Reshaping a minibinder for a VOC family protein

The surface this binder covers runs from a patch of beta strands, across a proline-containing loop, to a short helix bearing an arginine and an isoleucine. It belongs to a VOC family protein from Pseudomonadota, and the binder is a 63-residue miniprotein with three helices. All structures and outcomes here come from computer prediction, so real binding may differ.

Target sequence, possibly one domain of the protein: MPEPQAHFGAVIFAKDLQRLAQFYEQVIGLSRQQGAADHVLLAGPGFELVIHAIPARIAAGIVITTPPERRSETPIKLFFNVASLQAARETAQRLGGDIVADEQGWLIRGARVCDGLDPEGNVLQLRQHPA

Starting binder: SIDSREFIAELRKNEDGREERIKEFIREVIEDMKEENGETSEYAEDLFDWLYWQVRRQLRKNQ

Modelled complex:
Amino acid sequence: MPEPQAHFGAVIFAKDLQRLAQFYEQVIGLSRQQGAADHVLLAGPGFELVIHAIPARIAAGIVITTPPERRSETPIKLFFNVASLQAARETAQRLGGDIVADEQGWLIRGARVCDGLDPEGNVLQLRQHPA
Amino acid sequence: SIDSREFIAELRKNEDGREERIKEFIREVIEDMKEENGETSEYAEDLFDWLYWQVRRQLRKNQ
């Protein structure tokens, strides 16, 4: 039986391809699929995320600080459900990102919601549903 | 070969044929990536489009 095609997806362009892909793979729990030298394909239920390398000649003009600064000119938040905000936060910290503490989050339809940054300053949102 | 910062500086000095010069620069950048990787991504058109708007955005920033 062929696998269902993803209903939803996104492409994120990365200065550091493998570092950014590792963040989404491990913090969110997405499955690494077959990619290529210039991109990593990550999959979740009904969802596909492509992390694509920015060519070096363009990447040279992009500065990523440590910790990264928020990319405030992108009016989009990707959100992901996770089993544990605390576990995701700990993993994100180790991988160069940051997920805000529960006190800086809120509730949406019963889920605890916390925003964060990936290692290149892209905004994401994590949601933990009760049991 | 020059990076995007150097290229933007050249565009600001001479506005002739700006659109086509941007597209040509991006074609070169994608060719460099293809040579380095040994293959072209199935996302090559998406990459071209993203790079075009990235260069346009950098060009519009002050100084």

Each design is built on, and compared with, the best so far, called the reference. Replacements are always in the binder.

1. Q: Binder Arg5, in the first helix, rests on target Gly61, while loop residue Glu39 grazes target Ala36 and Ala37. Do Arg5Leu and Glu39Ala do anything to binding? A: Not really, the pair is predicted to be neutral. Leu5 keeps the Gly61 contact and Ala39 only brushes target Asp38, suggesting that neither original charge is essential. The starting binder remains the reference.

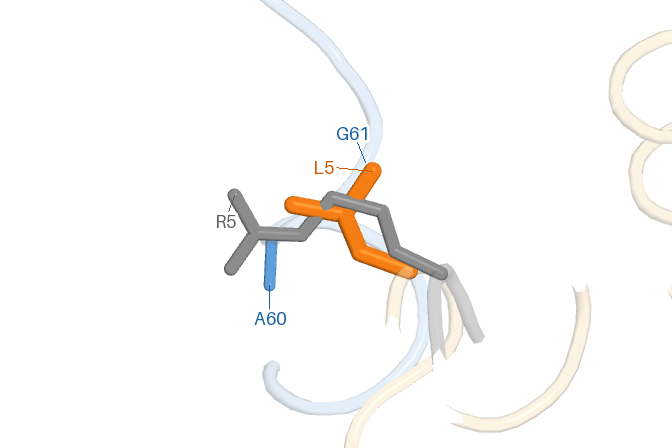
Arg5Leu beside target Ala60 and Gly61, with the old side chain gray, the new one orange and target residues blue. Each close-up shows one of several predicted models, with close polar atoms joined by dashes; the text counts only contacts that most of the models share.

2. Q: In the binder's third helix, Trp50 lies against target Phe13 and Ile54, and Leu51 against target Pro55 and Ile58. Are Trp50Phe and Leu51Met an upgrade? A: Yes, a predicted upgrade, and both carry forward. Each new residue keeps its predecessor's partners, while binder Met33 loses touch with target Asp38 and His52. A smaller ring and a more flexible side chain may fit this hydrophobic patch better, though their contributions cannot be separated.

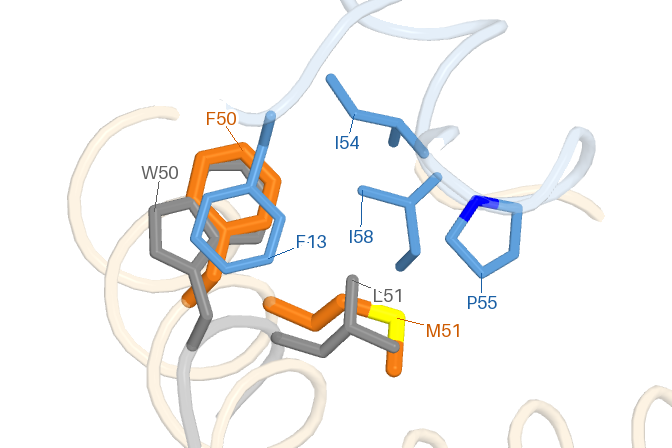
Trp50Phe and Leu51Met with target Phe13, Ile54, Pro55 and Ile58.

3. Q: Binder Arg5 now touches target Ala60 and Gly61 and hydrogen-bonds to the Ala60 backbone. Leu47, in the third helix, meets target Phe13, His52 and Pro55. True or false: Arg5Trp with Leu47Tyr would favor binding. A: False; predicted binding is essentially unaffected, and the reference stays. Trp5 keeps the hydrogen bond, and Tyr47 adds one to the backbone of target Ala53. Binder Ser4 loses its bond to target Ile58, however, so gains and losses may cancel.

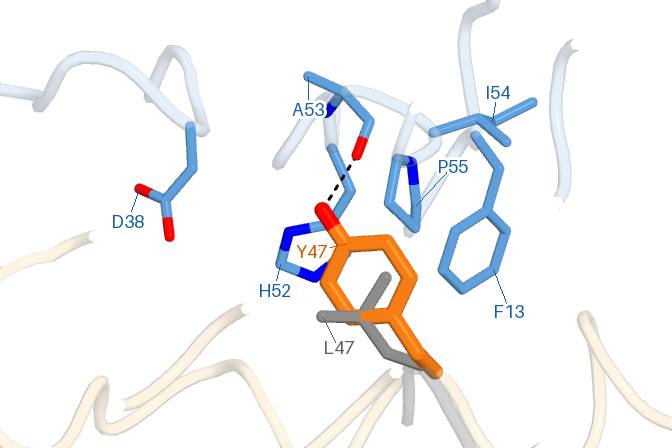
Leu47Tyr among target Phe13, Asp38, His52, Ala53, Ile54 and Pro55.

4. Q: Binder Arg5 still bonds to target Ala60, and Met33, in the second helix, leans on target Pro55. Does the Arg5Asn, Met33Glu variant show enhanced affinity? A: Yes, predicted affinity is enhanced, making this the reference. Asn5 holds the backbone bond with a shorter side chain, and Glu33 still meets Pro55. Elsewhere, binder Lys61 gains a salt bridge to target Glu73, and binder Arg57 no longer sits close to target Arg71. Better charge pairing may explain the gain, but neither replacement can claim it alone.

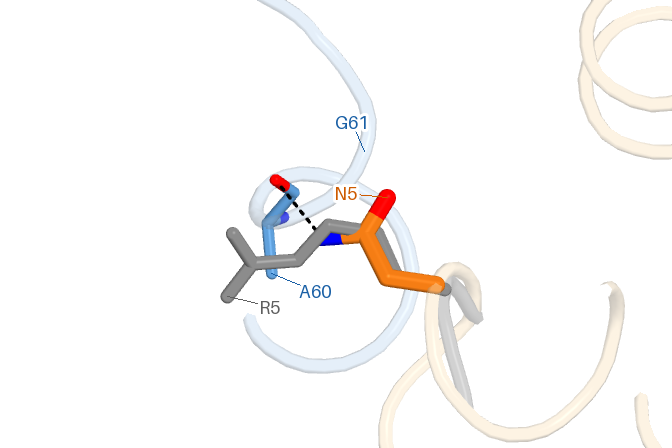
Arg5Asn next to target Ala60 and Gly61.

5. Q: Binder Ser4, in the first helix, sits against target Ile58 and hydrogen-bonds to the backbone of target Arg57, Ile58 and Gly61. Val55, in the third helix, just reaches Ile58. Do Ser4Ala and Val55Leu do anything to binding? A: Not really, they are neutral in the model and are set aside. Ala4 keeps only the backbone-to-backbone bond with Arg57, but both new side chains nestle against Ile58. That packing may offset the lost hydrogen bonds and the loss of binder Lys61's salt bridge.

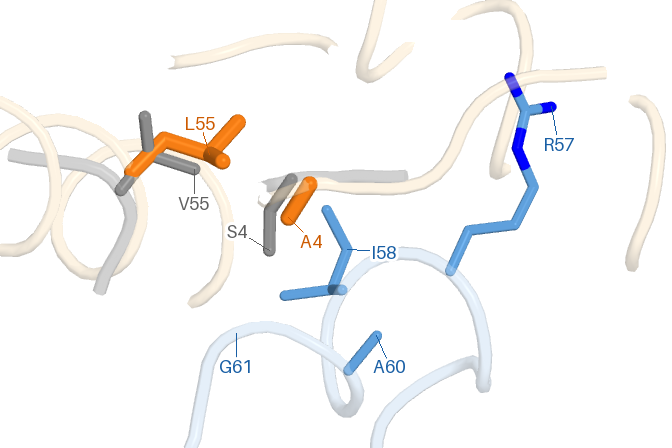
Ser4Ala and Val55Leu with target Arg57, Ile58, Ala60 and Gly61.

6. Q: Binder Ser4 is tucked against the target helix, whereas loop residue Glu42 has no lasting target contact. Are Ser4Asp and Glu42Arg an upgrade? A: No, they are a large predicted downgrade. The model cannot place this binder reliably, so there are no new contacts to read. Aspartate plausibly repels the backbone oxygens that serine bonds to, although Arg42 could also be responsible.

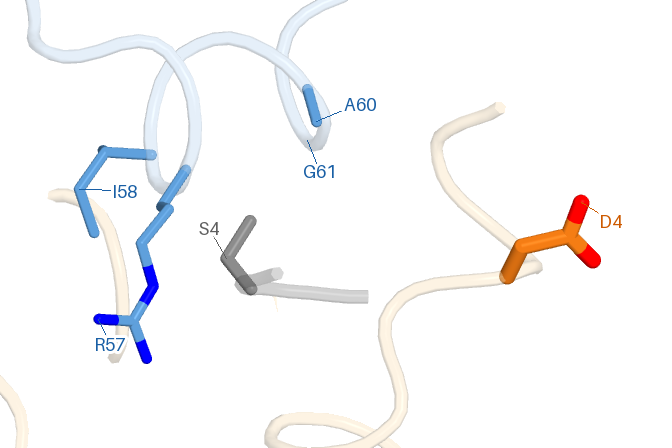
Ser4Asp, laid onto the reference's pose, near target Arg57, Ile58, Ala60 and Gly61.

7. Q: Binder Asp3, in the opening loop, touches target Arg57 and Ala60, and Lys61, in the third helix, pairs with target Glu73. True or false: Asp3Tyr with Lys61Tyr would favor binding. A: False; the pair is expected to disfavor binding strongly. Again, no trustworthy binding position emerges. Each tyrosine removes a charge that complements a nearby target residue, which may matter, as may the added bulk.

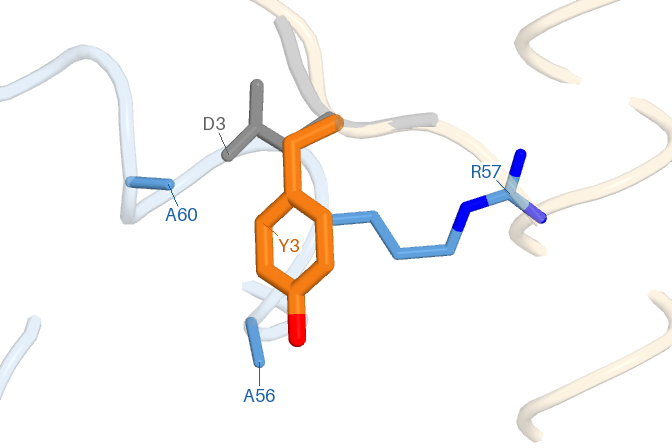
Asp3Tyr with target Ala56, Arg57 and Ala60.

8. Q: Binder Ile2, also in the opening loop, makes a backbone hydrogen bond to target Arg57, and Ser4 bonds along the same target helix. Does the Ile2Glu, Ser4Tyr variant show enhanced affinity? A: No, computed affinity is greatly diminished. Glu2 finds no stable partner, and Tyr4 lies on target Ile58 and Gly61 without serine's hydrogen bonds. Binder Asn5 also lets go of target Ala60. The ring may wedge this segment away, and new salt bridges from binder Asp3 and Arg60 apparently cannot compensate.

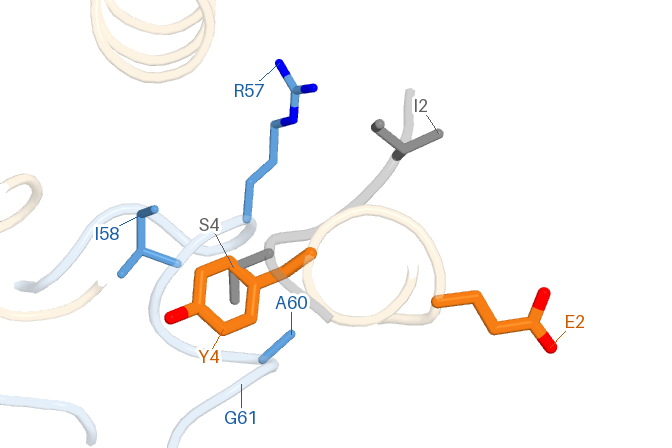
Ile2Glu and Ser4Tyr with target Arg57, Ile58, Ala60 and Gly61.

9. Q: In the binder's third helix, Asp46 skims target Val11 and Phe13, and Arg57 forms a salt bridge with target Glu73. Do Asp46Tyr and Arg57Pro do anything to binding? A: Yes, they sharply weaken predicted binding, leaving the binder's placement uncertain. Proline cannot make that salt bridge and tends to break helices, so it is a likely cause, but crowding by Tyr46 cannot be excluded.

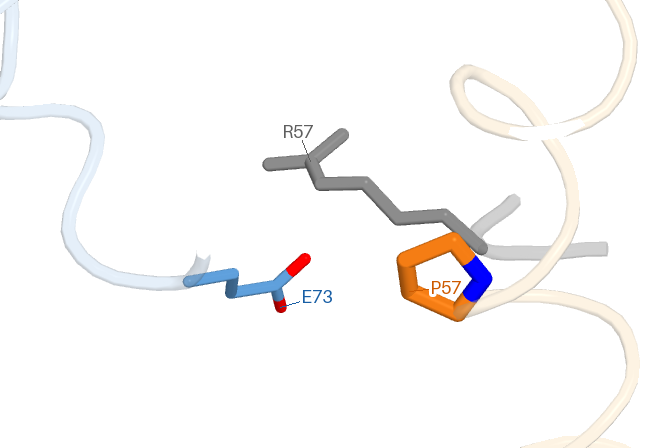
Arg57Pro, laid onto the reference's pose, beside target Glu73.

10. Q: Binder Ser1, at the chain's tip, touches target Arg57, and Asn5 bonds to the backbone of target Ala60. Are Ser1Asp and Asn5Ile an upgrade? A: No, the model makes them a downgrade. Asp1 gains a salt bridge to Arg57, but Ile5 contacts Ala60 and target Gly61 without a hydrogen bond, and binder Lys61 parts from target Glu73. Those losses may outweigh an exposed ion pair, though leucine at position 5 was tolerated in an earlier setting.

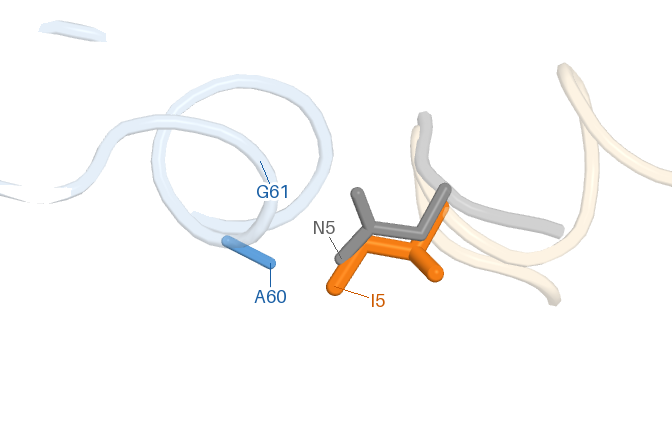
Asn5Ile against target Ala60 and Gly61.

11. Q: Binder Val29, in the second helix, meets target Pro55, Arg57 and Ile58, while Gln54, in the third, meets target Ile58 and Ile62. True or false: Val29Ile with Gln54Arg would favor binding. A: False; the prediction is weaker binding. Both keep their partners, and Arg54 adds a hydrogen bond to the backbone of target Gly61. Yet binder Phe25 loses contact with Ile58, and Ser4 loses its bond there. The larger side chains may be displacing their neighbors.

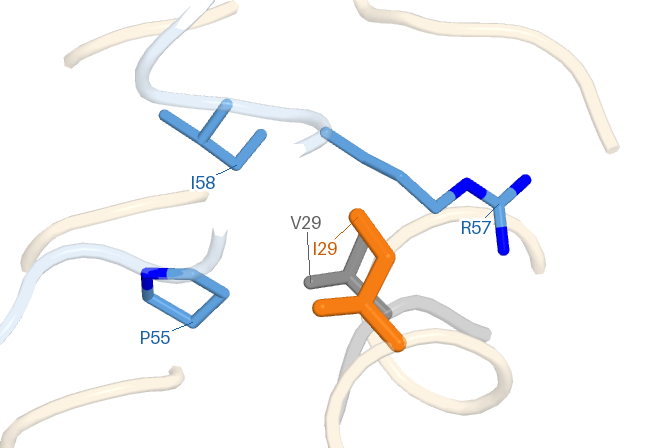
Val29Ile with target Pro55, Arg57 and Ile58.

12. Q: Binder Asn5 bonds to target Ala60, and Gln54 spans target Ile58 and Ile62. Does the Asn5Gln, Gln54Asp variant show enhanced affinity? A: No, modelled affinity is much diminished. Gln5 touches target Gly61 but misses the hydrogen bond. Asp54 retains only Ile62, and binder Val29 also slips off Ile58. A short, charged side chain probably covers these isoleucines poorly, though both replacements may contribute.

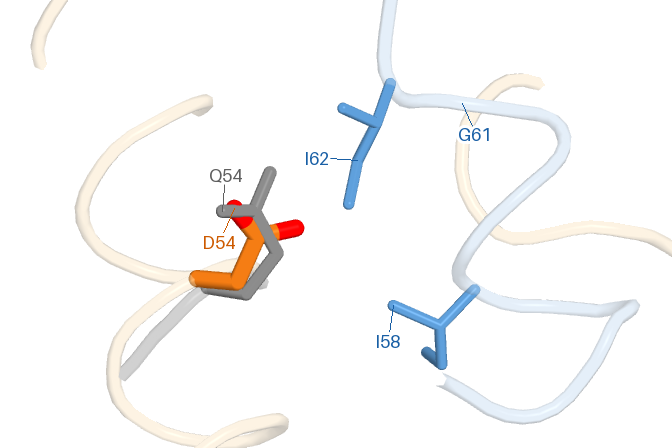
Gln54Asp near target Ile58, Gly61 and Ile62.

13. Q: Binder Glu42 has no regular partner on the target, and Asp46 only skims target Val11 and Phe13. Do Glu42Leu and Asp46Ala do anything to binding? A: Yes, they are predicted to strengthen it, and both join the reference. Leu42 brushes target His39, Ala46 brushes Phe13, and binder Ser41 gains a hydrogen bond to target His52. With so little new packing, the benefit may come from removing negative charge beside a largely nonpolar patch.

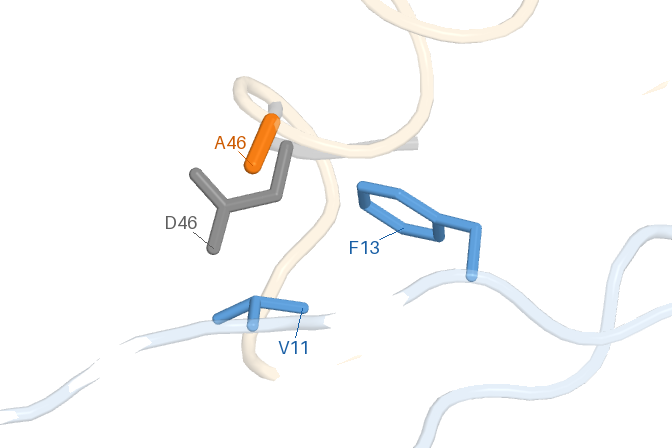
Asp46Ala beside target Val11 and Phe13.

14. Q: Binder Glu33 leans on target Pro55, and Gln58, in the third helix, on target Gly61. Are Glu33Gln and Gln58His an upgrade? A: No, they are an expected downgrade. Gln33 keeps its contact, while His58 hardly reaches Gly61. Looser packing or the missing charge could be the cause, but the contacts do not settle it.

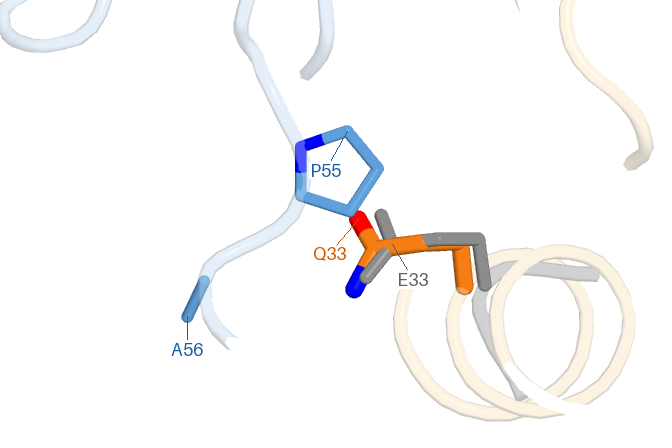
Glu33Gln with target Pro55 and Ala56.

15. Q: Binder Ser4 bonds to the backbone of target Arg57, Ile58 and Gly61, and Asp32, in the second helix, forms a salt bridge with that arginine. True or false: Ser4Tyr with Asp32Glu would favor binding. A: False; predicted binding suffers badly. Glu32 preserves the bridge, but Tyr4 loses the hydrogen bonds, and binder Ile2 and Asp3 lose their hold on the target helix. Design 8 fares similarly with the same tyrosine, pointing to too little room at position 4.

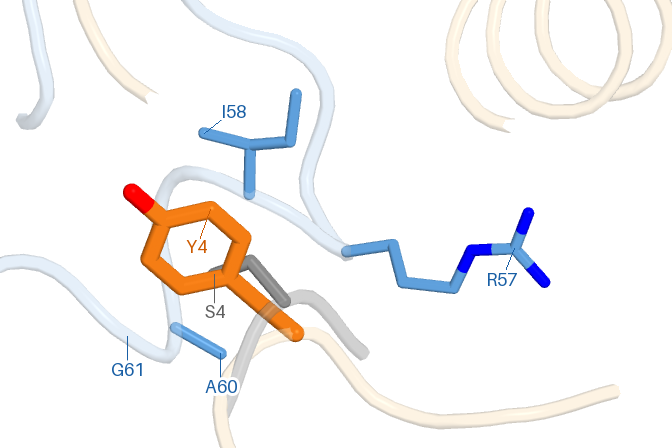
Ser4Tyr against target Arg57, Ile58, Ala60 and Gly61.

16. Q: Binder Ser4 has those same bonds, and Arg60, in the third helix, now pairs with target Glu73. Does the Ser4Ala, Arg60Lys variant show enhanced affinity? A: No, computed affinity is comparable, so the reference stands. Ala4 keeps the backbone bond to target Arg57, Lys60 has no consistent partner, and binder Ser41 loses its bond to target His52. Neither the Ser4 hydroxyl nor this particular salt bridge appears indispensable.

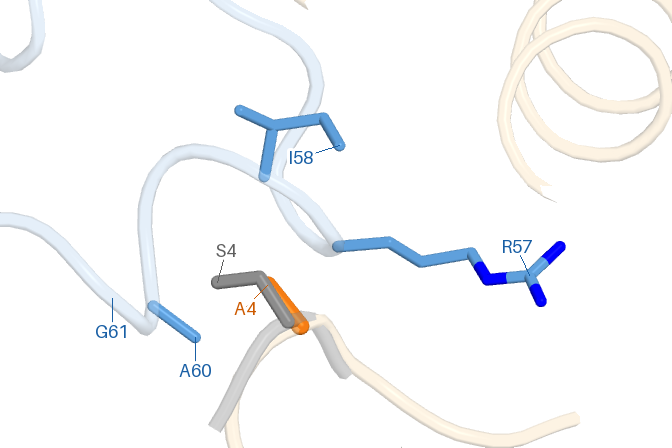
Ser4Ala with target Arg57, Ile58, Ala60 and Gly61.

17. Q: Binder Ser4 touches target Ile58 and bonds along its helix, while Val55 just reaches it. With Leu42 and Ala46 now present, do Ser4Ala and Val55Leu do anything to binding? A: Yes, they strengthen it in the model and are kept. Ala4 retains the backbone bond to target Arg57, and both residues press on Ile58. Unlike in design 5, where this pair is neutral, no contacts are lost elsewhere. The added packing may pay off only in this background, though prediction variability could also contribute.

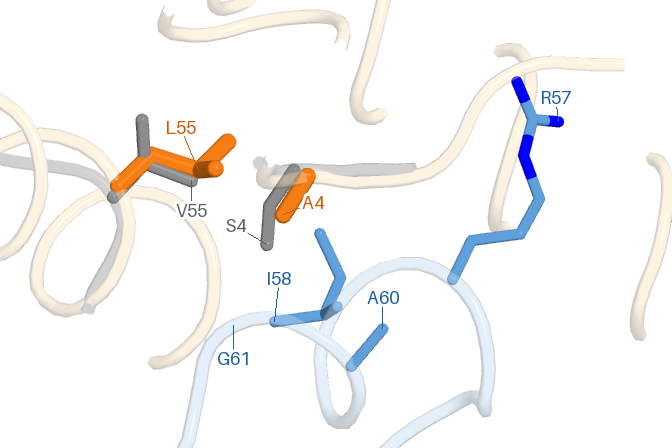
Ser4Ala and Val55Leu around target Arg57, Ile58, Ala60 and Gly61.

Design 17 is the best overall, with a confidently modelled interface and far better predicted binding than the start. It carries Ser4Ala, Arg5Asn, Met33Glu, Glu42Leu, Asp46Ala, Trp50Phe, Leu51Met and Val55Leu.

Final binder: SIDANEFIAELRKNEDGREERIKEFIREVIEDEKEENGETSLYAEALFDFMYWQLRRQLRKNQ

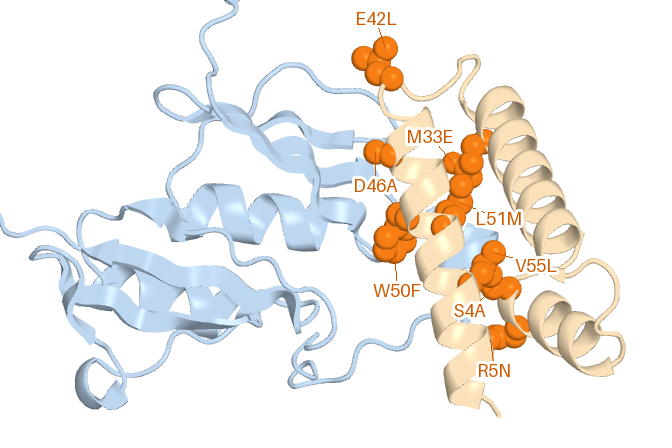
The final complex, with the target pale blue, the binder pale orange and side chains that differ from the start as orange spheres.

What does this target want? The predictions favor close, mostly nonpolar packing around target Pro55 and Ile58, supplied by binder Phe25, Val29, Met51, Leu55 and the neutral Gln54. Binder Leu47 and Phe50 cover target Phe13, while Tyr43 lies across the neighboring strands and Ser41 adds hydrogen bonds. Nearby, uncharged residues are favored at binder positions 42 and 46.

Along the target helix, the predictions favor a small side chain at binder position 4, backbone bonds from binder positions 2 and 4 to target Arg57, and asparagine at position 5 to reach the target Ala60 backbone. Charges belong at the edges, with binder Glu28 and Asp32 facing target Arg57, and binder Arg57 and Arg60 facing target Glu73.

Because replacements come in pairs, the warnings are inferences. The best supported is to avoid tyrosine-sized bulk at binder position 4. The predictions also argue against aspartate at 4 or 54, tyrosines at 3 and 61, proline in the third helix, and any added contact that costs the existing packing around target Ile58.